# Reading a minibinder interface, one replacement at a time

The target is a VCBS repeat-containing protein from Bdelloidea, possibly a single domain of it.

Target sequence: MGIFLSYGNGSFALQKTYATGSSPRSIASGDFNNDTILDIVVANSGSDSVSVLFGYSNGSFSNQTTFTTGFESEPYTVAVGHFNKDIFLDIVVVDYGLSNVYVFLGYGNGTFVGESAFTLGFGSSPISLAVADLNNDKQLDFAVVNEGTDNLKILLETC

Starting minibinder: SPPPRFSEEEAERFLEEFVREIREEEGAEIIDARAFQHRNFLILVAIYRDKNGKVKVWIRTLRAQ

Predicted complex (target, then binder):
């Protein structure tokens, strides 16, 4: 159910609940279908997936489209960025259950090509992810906080 | 990209208000909450657990005039 709220400064709000997978844990945003409207992605730790909600020009969002992160992956954190060298926005998740980083490479049309998984080592149980260009090569790198091994691991994008 | 229509301070205040309203619902627990700015929109997204233990995603979109 959508509700419009006035804030008295000429702003209006639309608000609504949206369905996702089980045990959503993390939220990120980006333009995944190149319509210049911001989309939302959510990591569903309980259903081993991400949900993508495509934005509309009126500020509402589509019903979810889901993409699997793999059996027993338990994704905890989702981030967005350009992981490979193309112009299309990608989705990156940290999989607590599989102790890996899982990448959905975008086609720019709201769909994604199959995953590339990067292991973090047995028992790492990663819980958090930061994305930045850590070595100034204009490629995004990952910093992962591992609960199970109590460390920070850096994954550098290589050419 | 064009500058956002909401200042960072405004976005933070709207996010805090949004989160507070969700918490005032009895039993609600915030799992994650983010504010995203794009064009003339401020998009507030929260994942929360309601008083019945059901996890929900709530989105509030503010449009600047």
């Amino acid at each position: 159910m959508g509700i419009f709220l006035s804030y008295g400064n000429g702003s209006f709000a639309l608000q609504k609940t949206y369905a996702t997978g089980s045990s959503p844990r993390s939220i990120a945003s980006g333009d995944f279908n190149n319509d210049t409207i911001l989309d939302i992605v959510v990591a569903n730790s309980g259903s081993d997936s991400v949900s993508v909600l495509f934005g509309y020009s009126n500020g509402s969002f589509s019903n979810q489209t889901t993409f699997t992160t793999g059996f027993e992956s338990e994704p905890y954190t989702v981030a967005v960025g350009h992981f490979n060298k193309d112009i299309f926005l990608d989705i990156v998740v940290v999989d607590y259950g599989l102790s890996n980083v899982y990448v959905f490479l975008g086609y720019g049309n709201g769909t994604f090509v199959g995953e590339s998984a990067f292991t973090l080592g047995f028992g790492s149980s990663p819980i958090s992810l930061a994305v930045a260009d850590l070595n100034n090569d204009k490629q995004l790198d990952f910093a992962v906080v591992n609960e199970g091994t109590d460390n920070l691991k850096i994954l550098l994008e290589t050419c | 990209s064009p500058p956002p229509r909401f200042s960072e301070e405004e976005a933070e205040r709207f996010l805090e208000e949004f989160v507070r309203e969700i918490r005032e619902e009895e039993g609600a627990e915030i799992i994650d909450a983010r504010a995203f700015q794009h064009r003339n929109f401020l998009i507030l997204v929260a994942i929360y657990r309601d008083k019945n233990g059901k996890v929900k995603v709530w989105i509030r979109t503010l449009r600047a005039q």

The 65-residue binder has a helix and three strands. Its third strand pairs, backbone to backbone, with the target strand running from Phe12 to Tyr18. Binder Phe36, Ile43, Val45, Ile47 and Ile59 cover a largely hydrophobic target surface that includes Ile27, Leu38, Ile40 and Phe61.

All structures and binding outcomes here are computed, with no experiment behind them. Each variant makes one replacement in the reference, the best binder so far.

## 1. Phenylalanine 14 to serine

Is this variant worse at binding the target than the starting design?

Prediction: No, it is better.

Phe14, on the binder's helix, rests against target Tyr7. Serine gives up that contact, while binder Phe6 gains one with target Ser11. Removing the bulky ring may let this edge settle more comfortably. The variant becomes the reference.

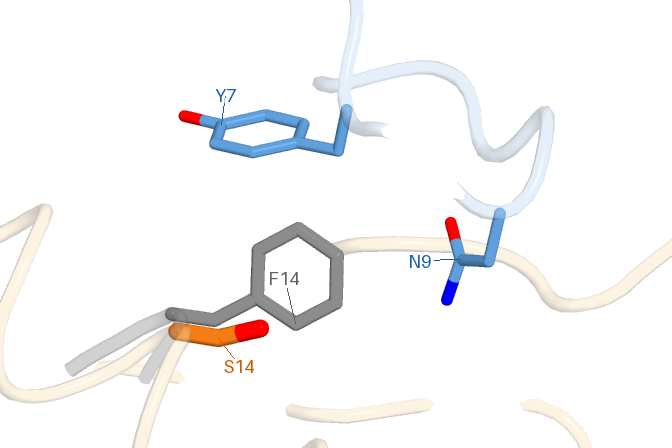
Phenylalanine 14 to serine near target Tyr7 and Asn9, with the old side chain gray, the new one orange and target residues blue. Here and below, any dashes link polar atoms that lie close in one sampled model; the discussion ignores those that don't recur across predictions.

## 2. Histidine 38 to asparagine

What does this replacement do to binding?

Prediction: Nothing.

His38, in the binder's first strand, hydrogen-bonds to the backbone of target Thr36 and Leu38 and touches Ile37 and Leu38. Asparagine keeps only a contact with Leu38, and binder Phe6 and Phe36 each lose a contact. These interactions appear dispensable, but without a gain the reference stays.

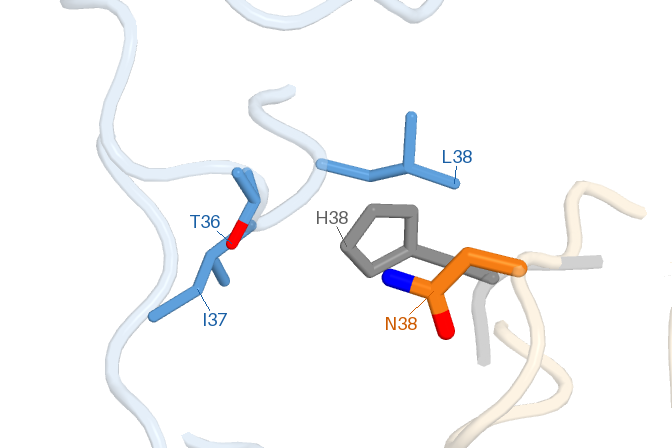
Histidine 38 to asparagine beside target Thr36, Ile37 and Leu38.

## 3. Alanine 64 to proline

Does this replacement leave affinity intact?

Prediction: No, affinity drops.

Binder Ala64 only grazes target Ser11, and proline grazes Gly10 and Ser11, so contacts explain little. Proline restricts the backbone and lacks an amide hydrogen, which may disturb the end of the pairing strand. Alanine stays.

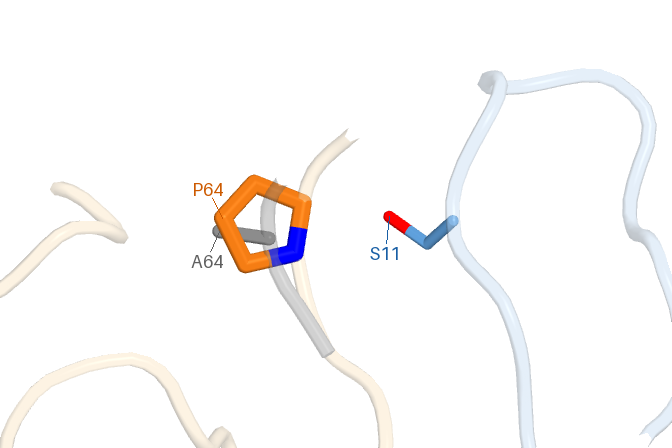
Alanine 64 to proline near target Ser11.

## 4. Arginine 34 to valine

Does this variant bind worse than the reference?

Prediction: Yes, far worse.

Arg34, in the binder's first strand, lies against target Ile27. With valine, the binder cannot be placed reliably, so new contacts cannot be read. A short, branched side chain may lack the reach or charge this position needs. Arginine stays.

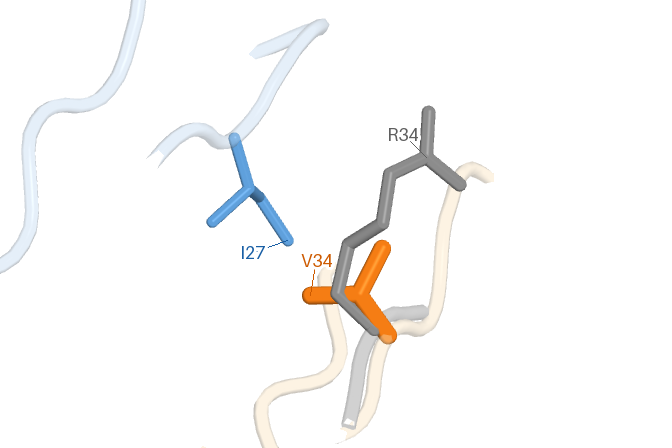
Arginine 34 to valine beside target Ile27.

## 5. Glutamate 21 to aspartate

What verdict describes the consequence for binding?

Prediction: Decline.

Neither residue at this helix position holds a lasting target contact. Yet binder Phe6, Val57 and Gln65 lose their contacts with target Ser11, Pro24 and Phe12, respectively. Aspartate suits helices less well, so the effect may travel through the binder's fold. Glutamate stays.

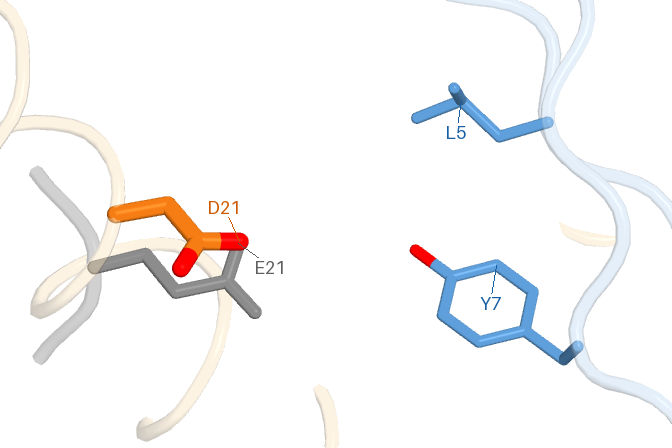
Glutamate 21 to aspartate, with target Leu5 and Tyr7.

## 6. Aspartate 32 to phenylalanine

Does affinity survive this replacement?

Prediction: No, it falls sharply.

Asp32, in the binder's first strand, hydrogen-bonds to the backbone of target Ile27. Phenylalanine touches Ser26 and Ile27, but its ring cannot supply that bond. Binder Arg34, Phe36 and Val45 also lose contacts, suggesting that the ring both removes an anchor and displaces its neighbors. Aspartate stays.

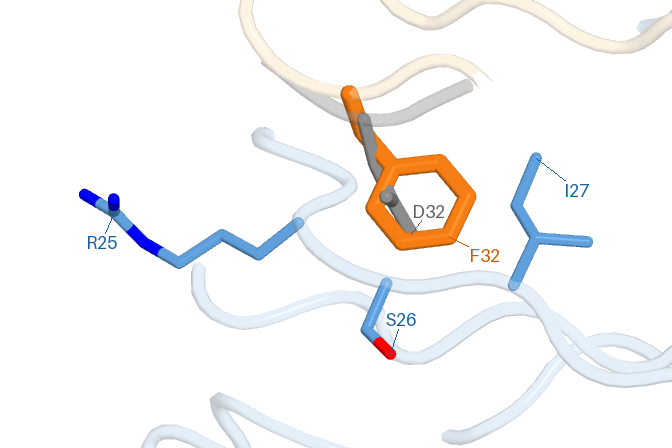
Aspartate 32 to phenylalanine beside target Arg25, Ser26 and Ile27.

## 7. Threonine 61 to valine

Is this variant a poorer binder than the reference?

Prediction: Yes, by a large margin.

Valine resembles threonine in shape but has a methyl in place of the hydroxyl. In the binder's third strand, it preserves backbone pairing with target Leu14 and contact with Gly59, but loses the hydrogen bond to Gly59's backbone. Binder Phe41 also leaves target Asn58. The hydroxyl is probably what matters, and threonine stays.

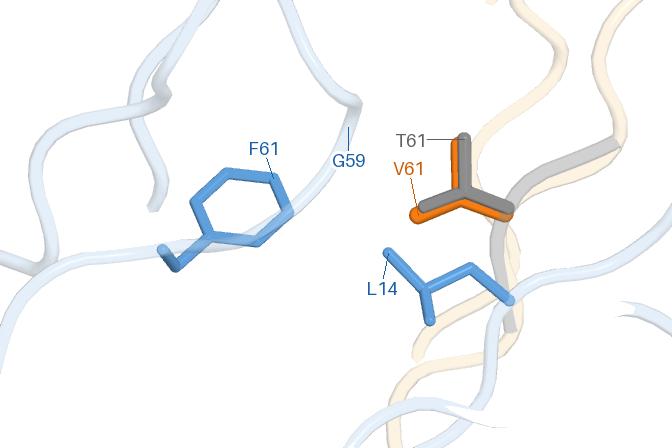
Threonine 61 to valine among target Leu14, Gly59 and Phe61.

## 8. Phenylalanine 41 to methionine

What is the effect on binding?

Prediction: None.

Phe41, in the binder's second strand, leans on the target loop at Ser57, Asn58 and Gly59. Methionine merely brushes Ser57 and Gly59, and binder His38 loses target Ile37. Close contact with this polar loop seems to add little. The reference is unchanged.

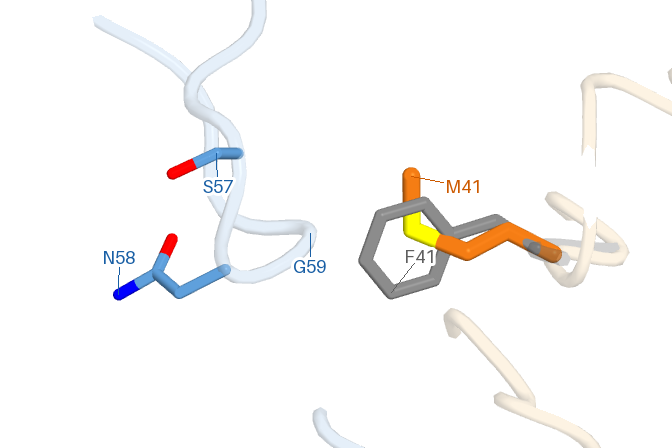
Phenylalanine 41 to methionine beside target Ser57, Asn58 and Gly59.

## 9. Tryptophan 58 to methionine

Does this replacement leave affinity where it was?

Prediction: No, affinity actually increases.

Trp58, in the binder's third strand, spans target Gln15, Lys16 and Thr17. Methionine touches only Gln15, and binder Gln65 loses target Phe12. Lost contacts do not explain a gain, but a slim, flexible side chain may fit beside these polar residues more easily than a large ring. This variant, carrying Ser14 and Met58, becomes the reference.

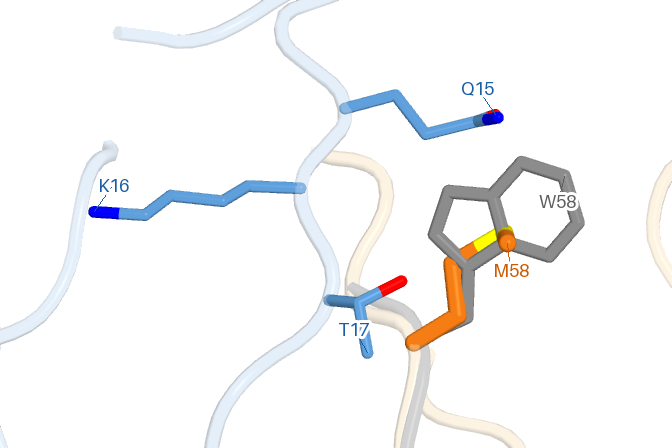
Tryptophan 58 to methionine beside target Gln15, Lys16 and Thr17.

## 10. Histidine 38 to asparagine

With Met58 now present, does this replacement make binding worse?

Prediction: No, it is about equivalent.

Asparagine again keeps contact with target Leu38 while giving up Ile37 and the hydrogen bond to Thr36's backbone. Binder Phe36 again loses target Leu38. Tolerance in both backgrounds suggests that histidine is not essential, though it stays.

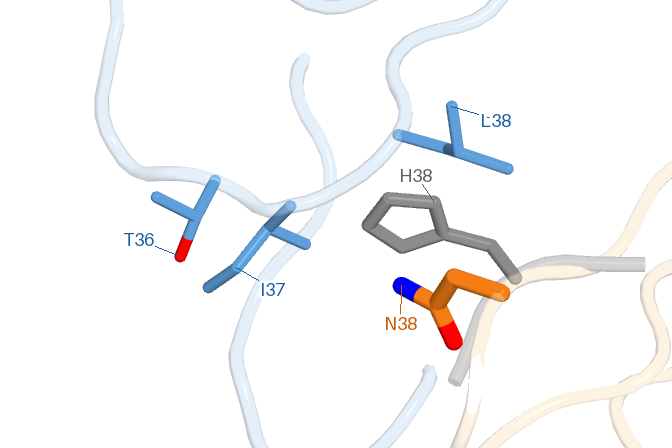
Histidine 38 to asparagine, shown with target Thr36, Ile37 and Leu38.

## 11. Arginine 34 to lysine

Which word sums up the change in binding?

Prediction: Negligible.

Lysine preserves the contact with target Ile27, although binder Arg39 loses its hydrogen bond to target Thr36's backbone. Unlike valine, lysine shares arginine's long chain and positive charge. Either property could account for the tolerance. Arginine stays.

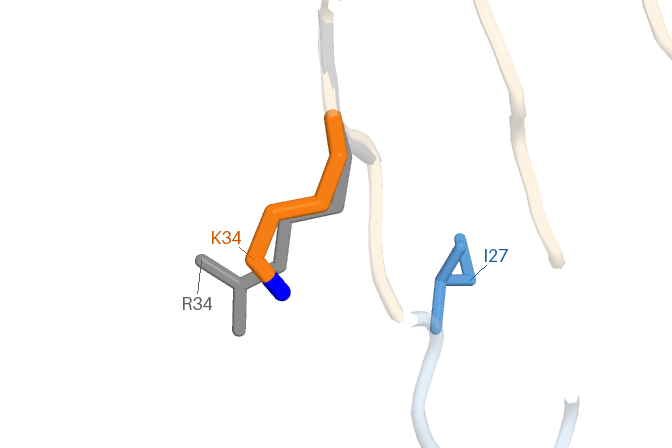
Arginine 34 to lysine beside target Ile27.

## 12. Glycine 27 to glutamine

Is affinity preserved after this replacement?

Prediction: Yes, it is essentially intact.

Neither residue in this binder loop engages the target consistently. The loop apparently accommodates a larger, polar side chain without disturbing the interface. The reference keeps glycine.

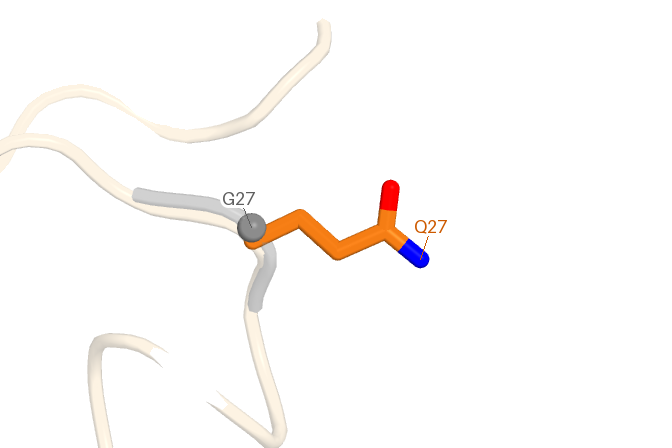
Glycine 27 to glutamine, with no target residue near enough to draw.

## 13. Serine 14 to histidine

Does this variant bind less well than the reference?

Prediction: No, about equally well.

Histidine reaches from the binder's helix just far enough to brush target Tyr7, with which serine has no stable contact. Since this smaller, more polar ring is tolerated, phenylalanine's drawback may lie in its particular bulk or hydrophobicity. Serine stays.

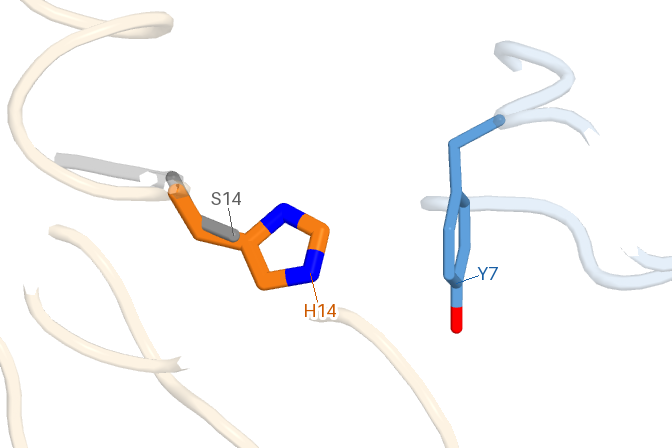
Serine 14 to histidine near target Tyr7.

## 14. Arginine 39 to tyrosine

How does binding respond?

Prediction: Unchanged.

Arg39, in a binder loop, hydrogen-bonds to both the side chain and backbone of target Thr36. Tyrosine makes no lasting contact. Those bonds may be worth little because water can take their place at the interface's edge. Arginine stays.

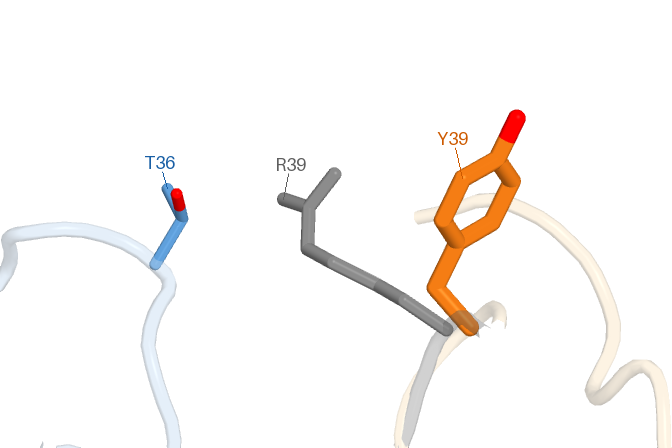
Arginine 39 to tyrosine near target Thr36.

## 15. Arginine 63 to glutamate

Does affinity hold up under this charge reversal?

Prediction: Yes, it is about the same.

Binder Arg63 pairs through its backbone with target Phe12, whereas glutamate only skims Ser11 and Phe12. Neither the positive charge nor firm pairing seems essential this near the strand's end. The reference stands.

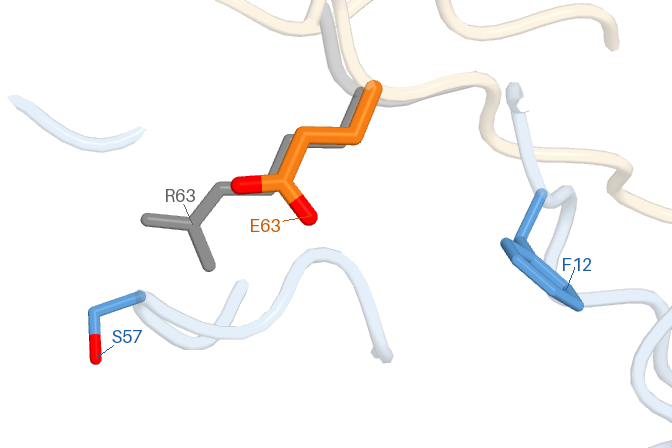
Arginine 63 to glutamate, with target Phe12 and Ser57.

## 16. Arginine 39 to glycine

Is this variant worse at binding than the reference?

Prediction: No, it is roughly equivalent.

Removing the side chain loses the hydrogen bonds to target Thr36, just as tyrosine does. That such different residues are both tolerated suggests this loop position contributes little. Arginine stays.

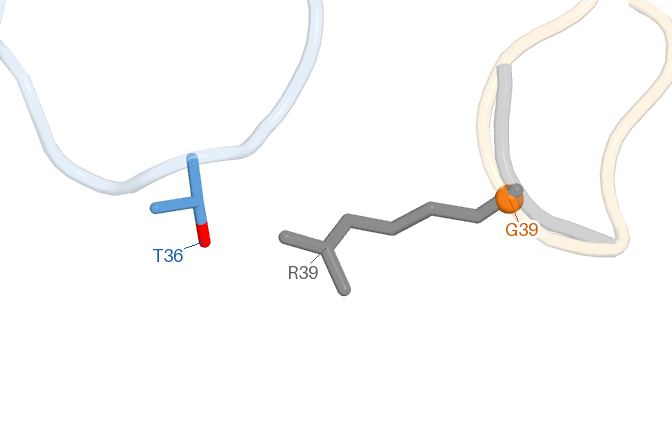
Arginine 39 to glycine near target Thr36.

## What this target wants

The best design combines phenylalanine 14 to serine with tryptophan 58 to methionine. It has a confidently modelled interface and is predicted to bind far better than the start.

Final minibinder: SPPPRFSEEEAERSLEEFVREIREEEGAEIIDARAFQHRNFLILVAIYRDKNGKVKVMIRTLRAQ

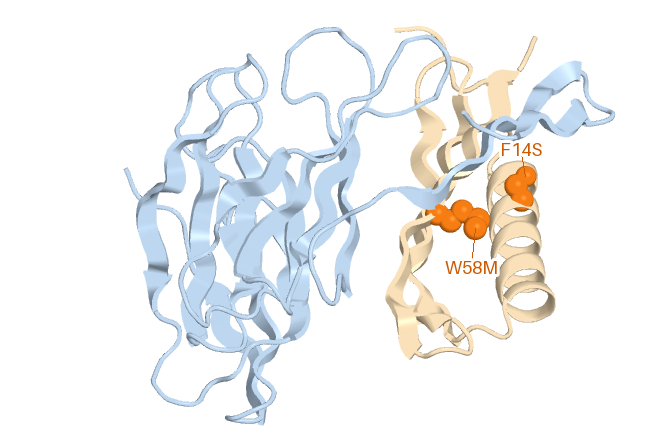
The final complex, with the target pale blue, the binder pale orange and side chains that differ from the start as orange spheres.

The predictions favor an interface built on backbone pairing between binder Val57, Ile59 and Thr61 and target Tyr18, Lys16 and Leu14. Beside it, binder Phe36, Ile43, Val45 and Ile47 supply hydrophobic cover around target Ile27, Leu38, Ile40 and Phe61, though no variant tests them.

The most demanding positions tested are binder Asp32 and Thr61, whose polar side chains bond to the target backbone at Ile27 and Gly59, and position 34, which favors a long, positive side chain against target Ile27. Hydrophobic replacements are strongly disfavored at all three.

The predictions also favor serine or histidine over phenylalanine at binder position 14, and methionine over tryptophan at 58, so more contact is not always better. Binder positions 27, 38, 39, 41 and 63 tolerate the replacements tried. Proline at 64 and aspartate at 21 are best avoided, even though those positions have little or no contact with the target.